Designing a minibinder against a response regulator receiver domain

How can a small helical protein cover exposed hydrophobic side chains while accommodating the acidic groups around them? That is the problem posed by this site on a response regulator receiver domain-containing protein from Hyphomicrobiales. All structures and outcomes here come from computation, so they are plausible estimates rather than measurements.

Target sequence: MVGGARGCKVLVVDDESLVVMLIEDMLGELGHEMTASAAHLDRALELARNHEFDLAILEINLAGKSIHPVARALKDRNIAFVFASGYDSSDILSEFEDTPIVGKPFEIERLAEAISRALSMNGRAI

Starting binder: PREFYARVRTYLALFRITFERIRKTRPDSARDRERRIRRIRILIKALRELIEYIREYRRRRRR

Predicted complex (target, then binder):
Amino acid sequence: MVGGARGCKVLVVDDESLVVMLIEDMLGELGHEMTASAAHLDRALELARNHEFDLAILEINLAGKSIHPVARALKDRNIAFVFASGYDSSDILSEFEDTPIVGKPFEIERLAEAISRALSMNGRAI
Amino acid sequence: PREFYARVRTYLALFRITFERIRKTRPDSARDRERRIRRIRILIKALRELIEYIREYRRRRRR
């Protein structure tokens, strides 16, 4: 299957602008589009509750704060998401054990696999 | 100290990944030229951020 229907609008939540730039570049190559980003928890929550997108990529430890409220808001809206695990943590949010996790720094193939898993898991929930 | 080395290793891996993506761009494609420029900007930013991180780490240790 070539091209077409896979373009996701993506929210990226990460407090490091370098990581956001890299993720945006990889998303573009995968045929997706980063339509929103947030570096702080309050902005991320606002976007998670109010913004329209198909998928989110969430840094687990956002400037020392837990990403849990954002993930919960997304789960309540049935929006697919993956976690990005940083270099300062072991990467586990126990409440979201089934959520795909990508270890930073990640290659585009790892990101693509995680996205595919998240969308597949979420496609069953209405 | 473990966090420091892990973070330095992460930046080095980011350099490698981004550099390989630059190498995959075609030199005579305008679209790929824009991608290459963007990716070079990422490398420059990563280098600046790594340098600042190392400097800040050294400052904290001197106390």

The target presents helical Leu18, Val19, Met21, Leu22 and Met26, loop residues Tyr87, Pro105 and Phe106, and the acids Glu16, Asp25 and Glu29. The binder faces them with two helices. Each round mutates the reference, the best design so far, which stays unless replaced.

1. Is binding better after A13F and I17R? Prediction: No, it is worse. Both first-helix positions originally rest on target Pro105, and the mutant has no reliable docked arrangement. Extra bulk or charge may suit this nonpolar ring poorly.

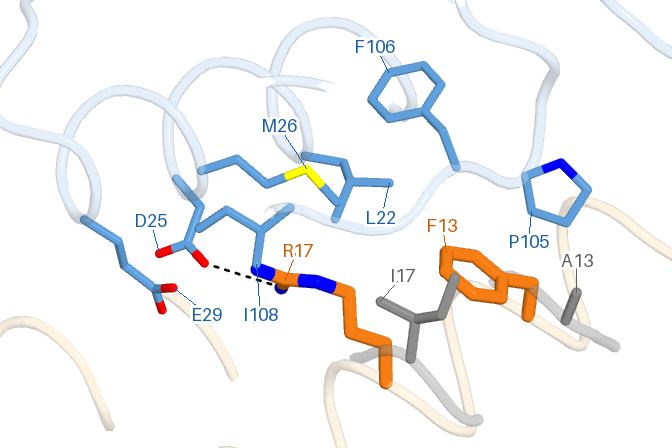
A13F and I17R near target Pro105 and Phe106, with old side chains gray, new ones orange and target residues blue. Throughout, dashed lines are the polar contacts of just the one model drawn; the text counts only contacts that most of the models share.

2. Are L14F, R31E and E49R together enhancing, neutral or detrimental for affinity? Prediction: Enhancing, giving a new reference. Leu14 touches target Pro105, whereas Phe14 also reaches Val19, Leu22 and Lys104, plausibly burying more nonpolar surface. On the second helix, position 49 trades target Leu18 for a salt bridge to Glu16, which binder Arg7 gives up. Position 31 has no stable contact either way.

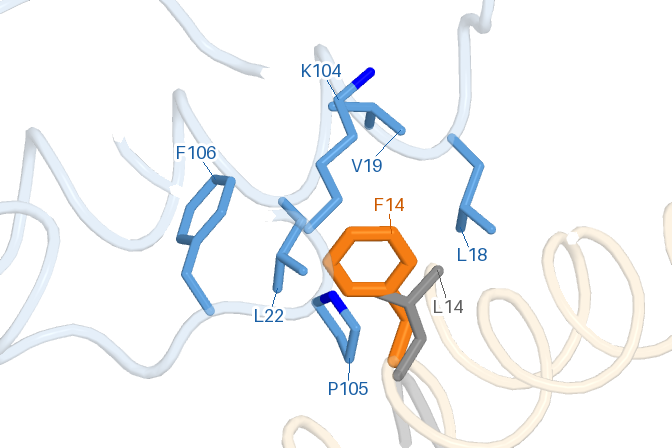
L14F beside target Val19, Leu22, Lys104 and Pro105.

3. Would A6L and T10F strengthen the binder's grip? Prediction: Yes, and both carry forward. These first-helix positions previously contribute little contact. Now Leu6 meets target Tyr87 and Phe10 lies against Val19, Tyr87 and Pro105, apparently extending the hydrophobic interface. Binder Phe14 shifts from target Lys104 and Pro105 toward Leu18.

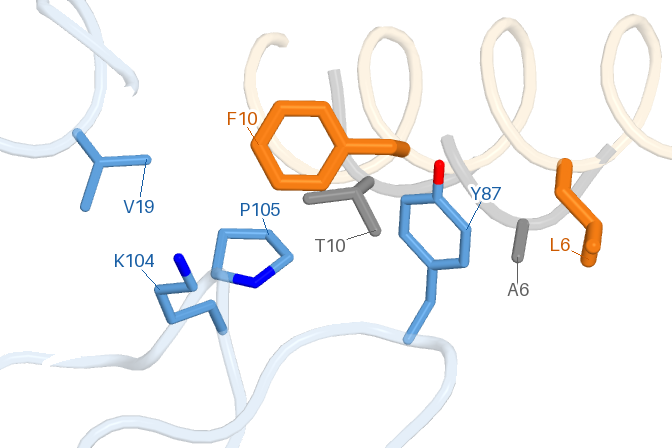
A6L and T10F with target Val19, Tyr87, Lys104 and Pro105.

4. Do L6F and R38D damage binding? Prediction: They do, severely. Phe6 keeps the contact with target Tyr87, but binder Phe10 loses it. On the second helix, Asp38 forfeits arginine's salt bridge to target Asp25 and may be repelled by that acid.

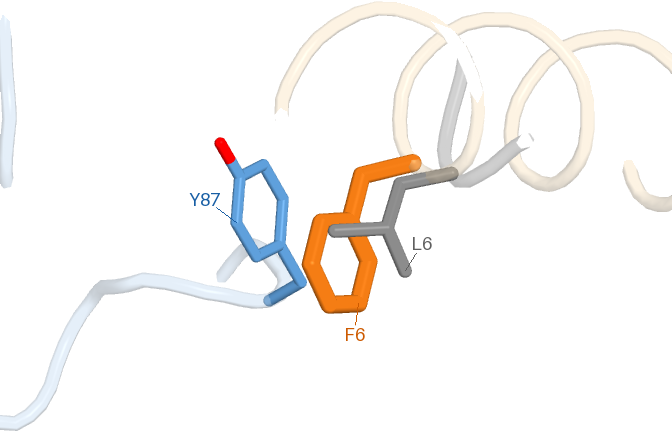
L6F beside target Tyr87.

5. Is binding better with F10L and A46F? Prediction: No, it is worse. Leu10 touches target Lys104 and Pro105 but loses Val19 and Tyr87, suggesting that it lacks the ring's reach. On the second helix, Phe46 meets only target Leu18, as alanine does.

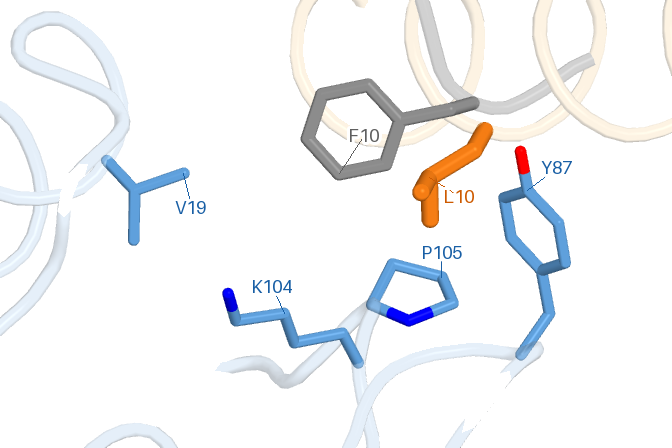
F10L among target Val19, Tyr87, Lys104 and Pro105.

6. How would you classify the effect of R21Y and R49N on affinity? Prediction: Strongly detrimental, with no dependable placement of the binder. First-helix Arg21 pairs with target Asp25 and Glu29 and touches Met26, while Arg49 pairs with Glu16. Neither replacement can form those salt bridges, which may contribute.

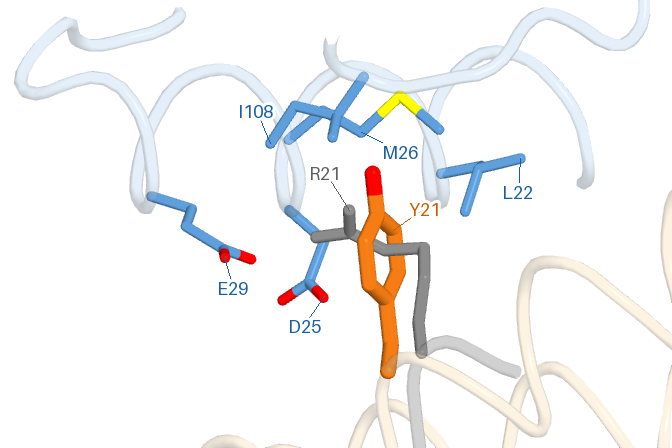
R21Y near target Asp25, Met26 and Glu29.

7. Would R38K, I42W and R49N tighten the grip? Prediction: No, they weaken it. Second-helix Trp42 adds target Leu22 and Asp25 to isoleucine's contact with Met21. However, Lys38 and Asn49 lose the salt bridges to target Asp25 and Glu16, so broader packing need not mean a better design.

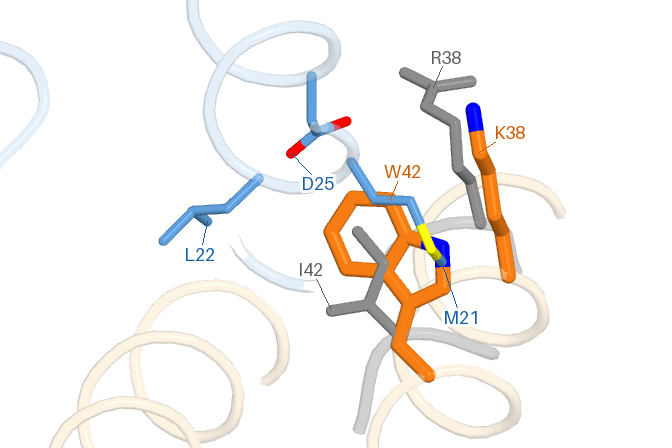
I42W and R38K beside target Met21, Leu22 and Asp25.

8. Does binding suffer from R35M and R38I? Prediction: It does. On the second helix, Arg35 only grazes target Glu29, while Arg38 pairs with Asp25. Neither replacement holds a contact, and removing both positive charges probably weakens attraction to this acidic patch.

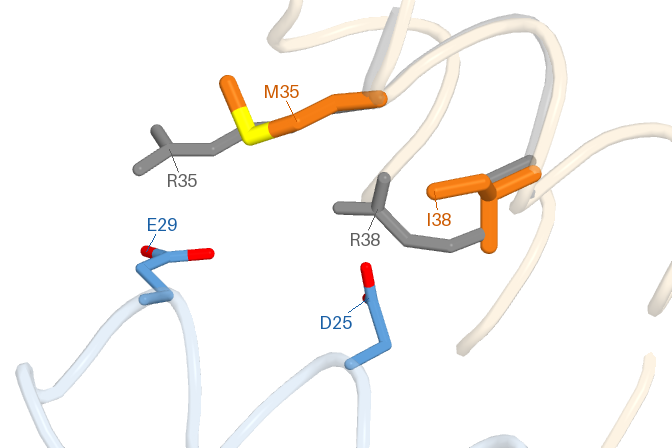
R35M and R38I near target Asp25 and Glu29.

9. Is binding better after Y11F and R39K? Prediction: No, it is much worse, and the docking becomes uncertain. First-helix Tyr11, which rests on target Leu18, loses its hydroxyl. Second-helix Arg39 bridges target Asp25 and Glu29, something lysine's smaller charged group may do less well.

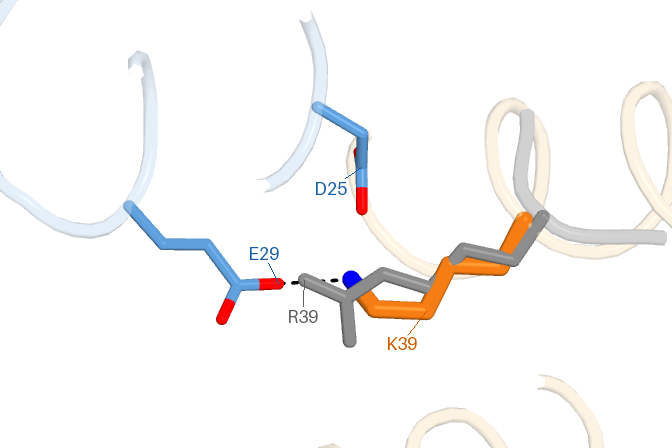
R39K near target Asp25 and Glu29.

10. Are A13V and F14W enhancing, neutral or detrimental? Prediction: Strongly detrimental. Val13 stays on target Pro105, while Trp14 keeps Leu22 and exchanges Leu18 for Lys104, Pro105 and Phe106. Binder Leu6 loses target Tyr87 and binder Ile17 loses Phe106, suggesting that the added bulk displaces neighbors.

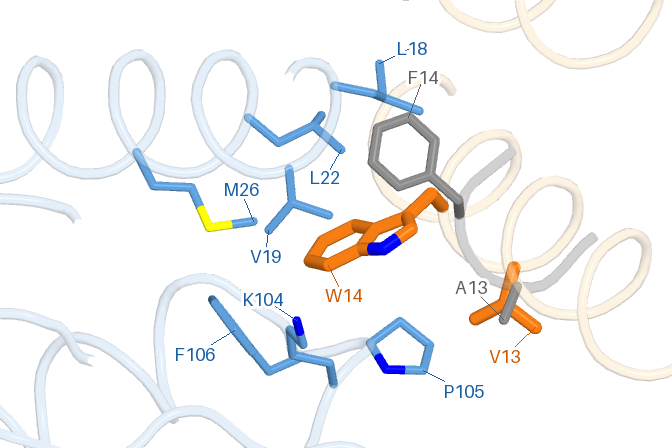
A13V and F14W with target Leu18, Leu22, Pro105 and Phe106.

11. Would R21D and R39L strengthen the grip? Prediction: No, they weaken it greatly, leaving no convincing complex. Both arginines pair with target Asp25 and Glu29, so removing them and adding an acid probably turns attraction into repulsion.

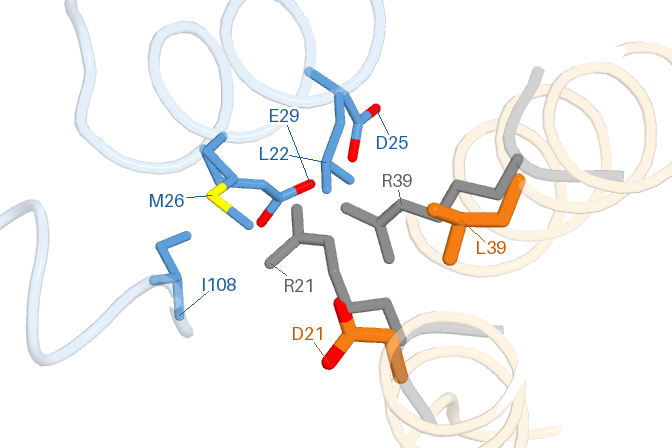
R21D and R39L near target Asp25, Met26 and Glu29.

12. Do F10L and R21Q damage binding? Prediction: Yes, badly. Leu10 again loses target Val19 and Tyr87. Gln21 merely brushes target Ile108, giving up both salt bridges and Met26. A new pairing of binder Arg35 with target Glu29 apparently cannot compensate.

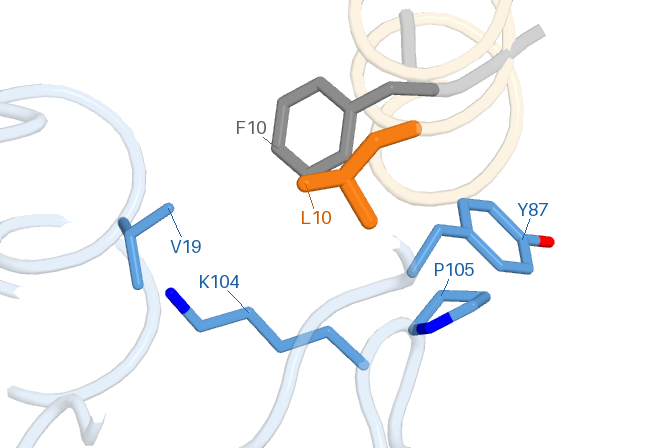
F10L with target Val19, Tyr87, Lys104 and Pro105.

13. Is binding better with I17V and R39Q? Prediction: No, it is far worse, with no settled binding mode. Valine shortens a side chain that rests on target Pro105 and Phe106, and glutamine removes a charge serving Asp25 and Glu29. Either could be responsible.

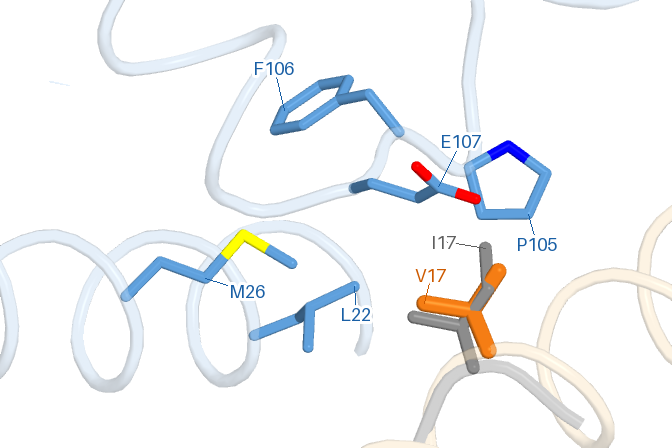
I17V near target Pro105 and Phe106.

14. How would you classify Y11E, R21K and R49L? Prediction: Strongly detrimental, and the binder's position is unresolved. Glu11 puts charge where tyrosine covers target Leu18, Leu49 cannot pair with Glu16, and Lys21 alters the group facing Asp25 and Glu29. Their effects cannot be separated.

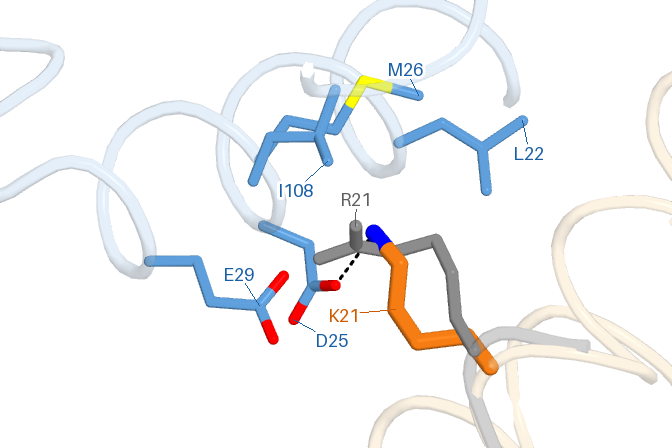
R21K near target Asp25, Met26 and Glu29.

15. Would K45L and R49E strengthen the grip? Prediction: Yes, and this becomes the reference. Second-helix Leu45 loses lysine's contact with target Leu18 but keeps Met21, a plausible match for an uncharged side chain. Restored Glu49 touches target Leu18 and drops the bonds to Glu16 and Ser17, while binder Arg7 regains Glu16. Position 49 therefore seems not to need arginine.

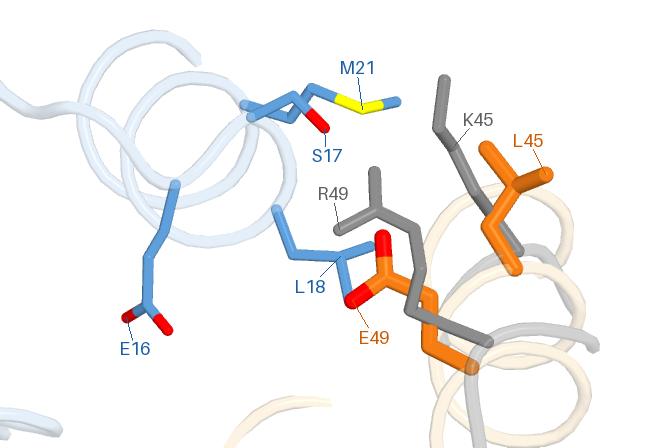
K45L and R49E with target Glu16, Ser17, Leu18 and Met21.

16. Does binding suffer from F10Y and A13S? Prediction: It does, greatly. Tyr10 hydrogen-bonds to target Glu16 and keeps Lys104, but leaves Val19 and Pro105. Ser13 remains on target Pro105. Both add hydroxyls, which may be costly to bury against nonpolar surface.

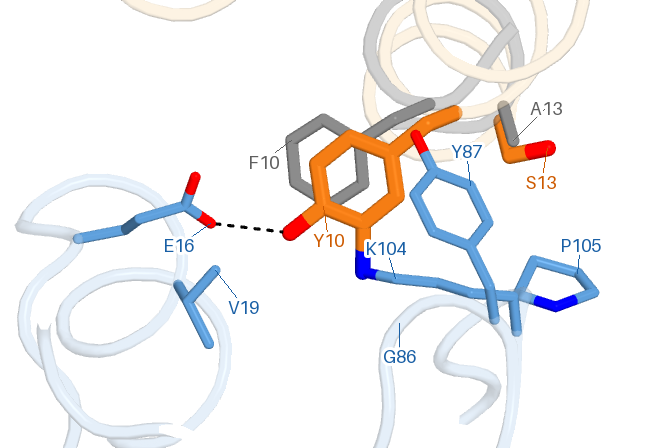
F10Y and A13S with target Glu16, Val19, Lys104 and Pro105.

17. Is binding better after L6F and R21Q? Prediction: No, it is much worse. Phe6 still meets only target Tyr87. Gln21 just skims target Asp25 and Ile108, offering little in place of arginine's salt bridges and Met26 contact.

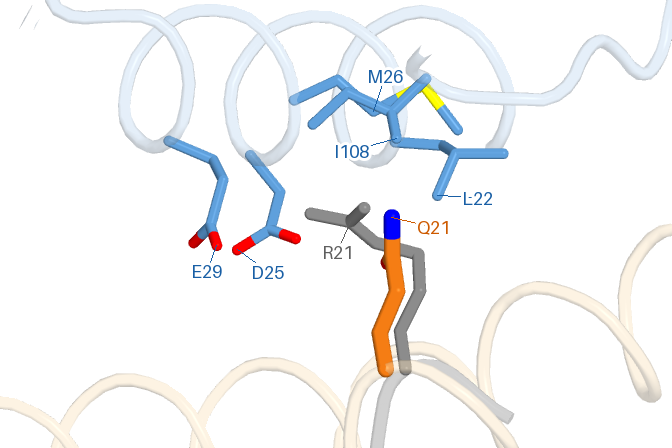
R21Q near target Asp25, Met26, Glu29 and Ile108.

18. Are T18V and R21L enhancing, neutral or detrimental? Prediction: Enhancing, so both join the reference. First-helix Val18 settles against target Leu22, which threonine hardly reaches. Leu21 sacrifices the salt bridges but keeps target Met26, and binder Lys24 gains a bridge to target Glu109. Continuous nonpolar packing may make charge at position 21 dispensable.

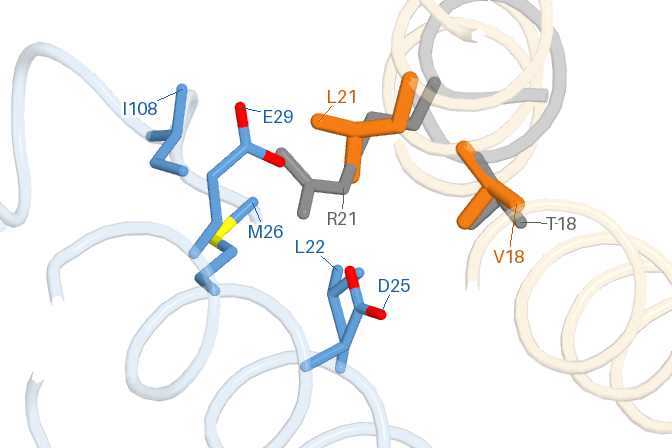
T18V and R21L with target Leu22, Asp25, Met26 and Glu29.

19. Would P1D and R38K strengthen the grip? Prediction: No, binding stays roughly where it is, and the reference stands. Position 1, in the terminal loop, has no lasting contact before or after. Lys38 loses the bridge to target Asp25, suggesting that this pairing is not essential here.

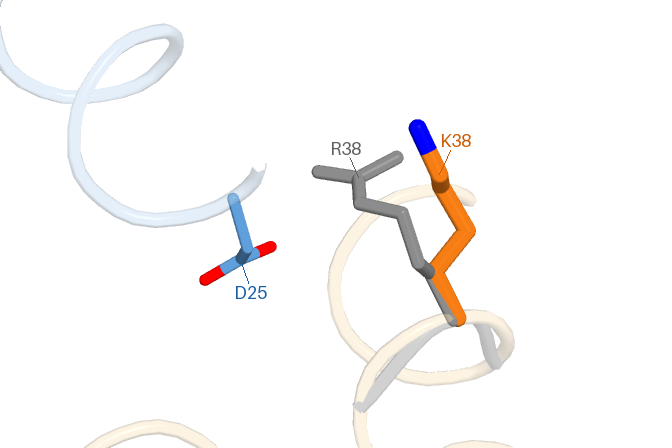
R38K beside target Asp25.

The best design comes from round 18 and carries A6L, T10F, L14F, T18V, R21L, R31E and K45L. Its modelled interface is confident, and it is predicted to bind far better than the start.

Final binder: PREFYLRVRFYLAFFRIVFELIRKTRPDSAEDRERRIRRIRILILALRELIEYIREYRRRRRR

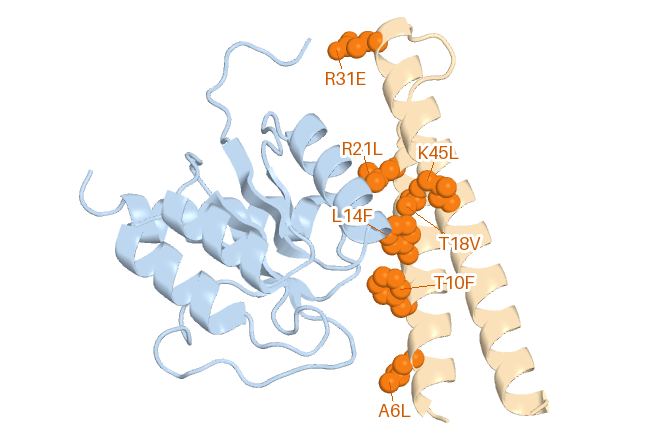
The final complex, with the target pale blue, the binder pale orange and side chains that differ from the start as orange spheres.

What does this target want? The predictions favor a continuous hydrophobic face. On the first helix, that means Leu6 against target Tyr87, Phe10 and Phe14 across the surface from Tyr87 and Pro105 to Leu18 and Leu22, and small Ala13 with Ile17 over Pro105. Aliphatic Val18 and Leu21 cover target Leu22 and Met26. On the second helix, Ile42 and Leu45 cover target Met21, while Ala46 and Glu49 meet Leu18.

The predictions also favor positive charges around that face. Binder Arg39 pairs with target Asp25 and Glu29, and every design replacing it loses a reliable docking, as does every design replacing binder Tyr11. Binder Arg7, Arg16, Lys24 and Arg38 pair with target Glu16, Glu107, Glu109 and Asp25, respectively.

The predictions disfavor designs with larger side chains at binder positions 6, 13, 14, 42 and 46, leucine or tyrosine at 10, glutamine at 21, or acids facing target Asp25. Because mutations always come in combination, these preferences remain inferences about individual positions.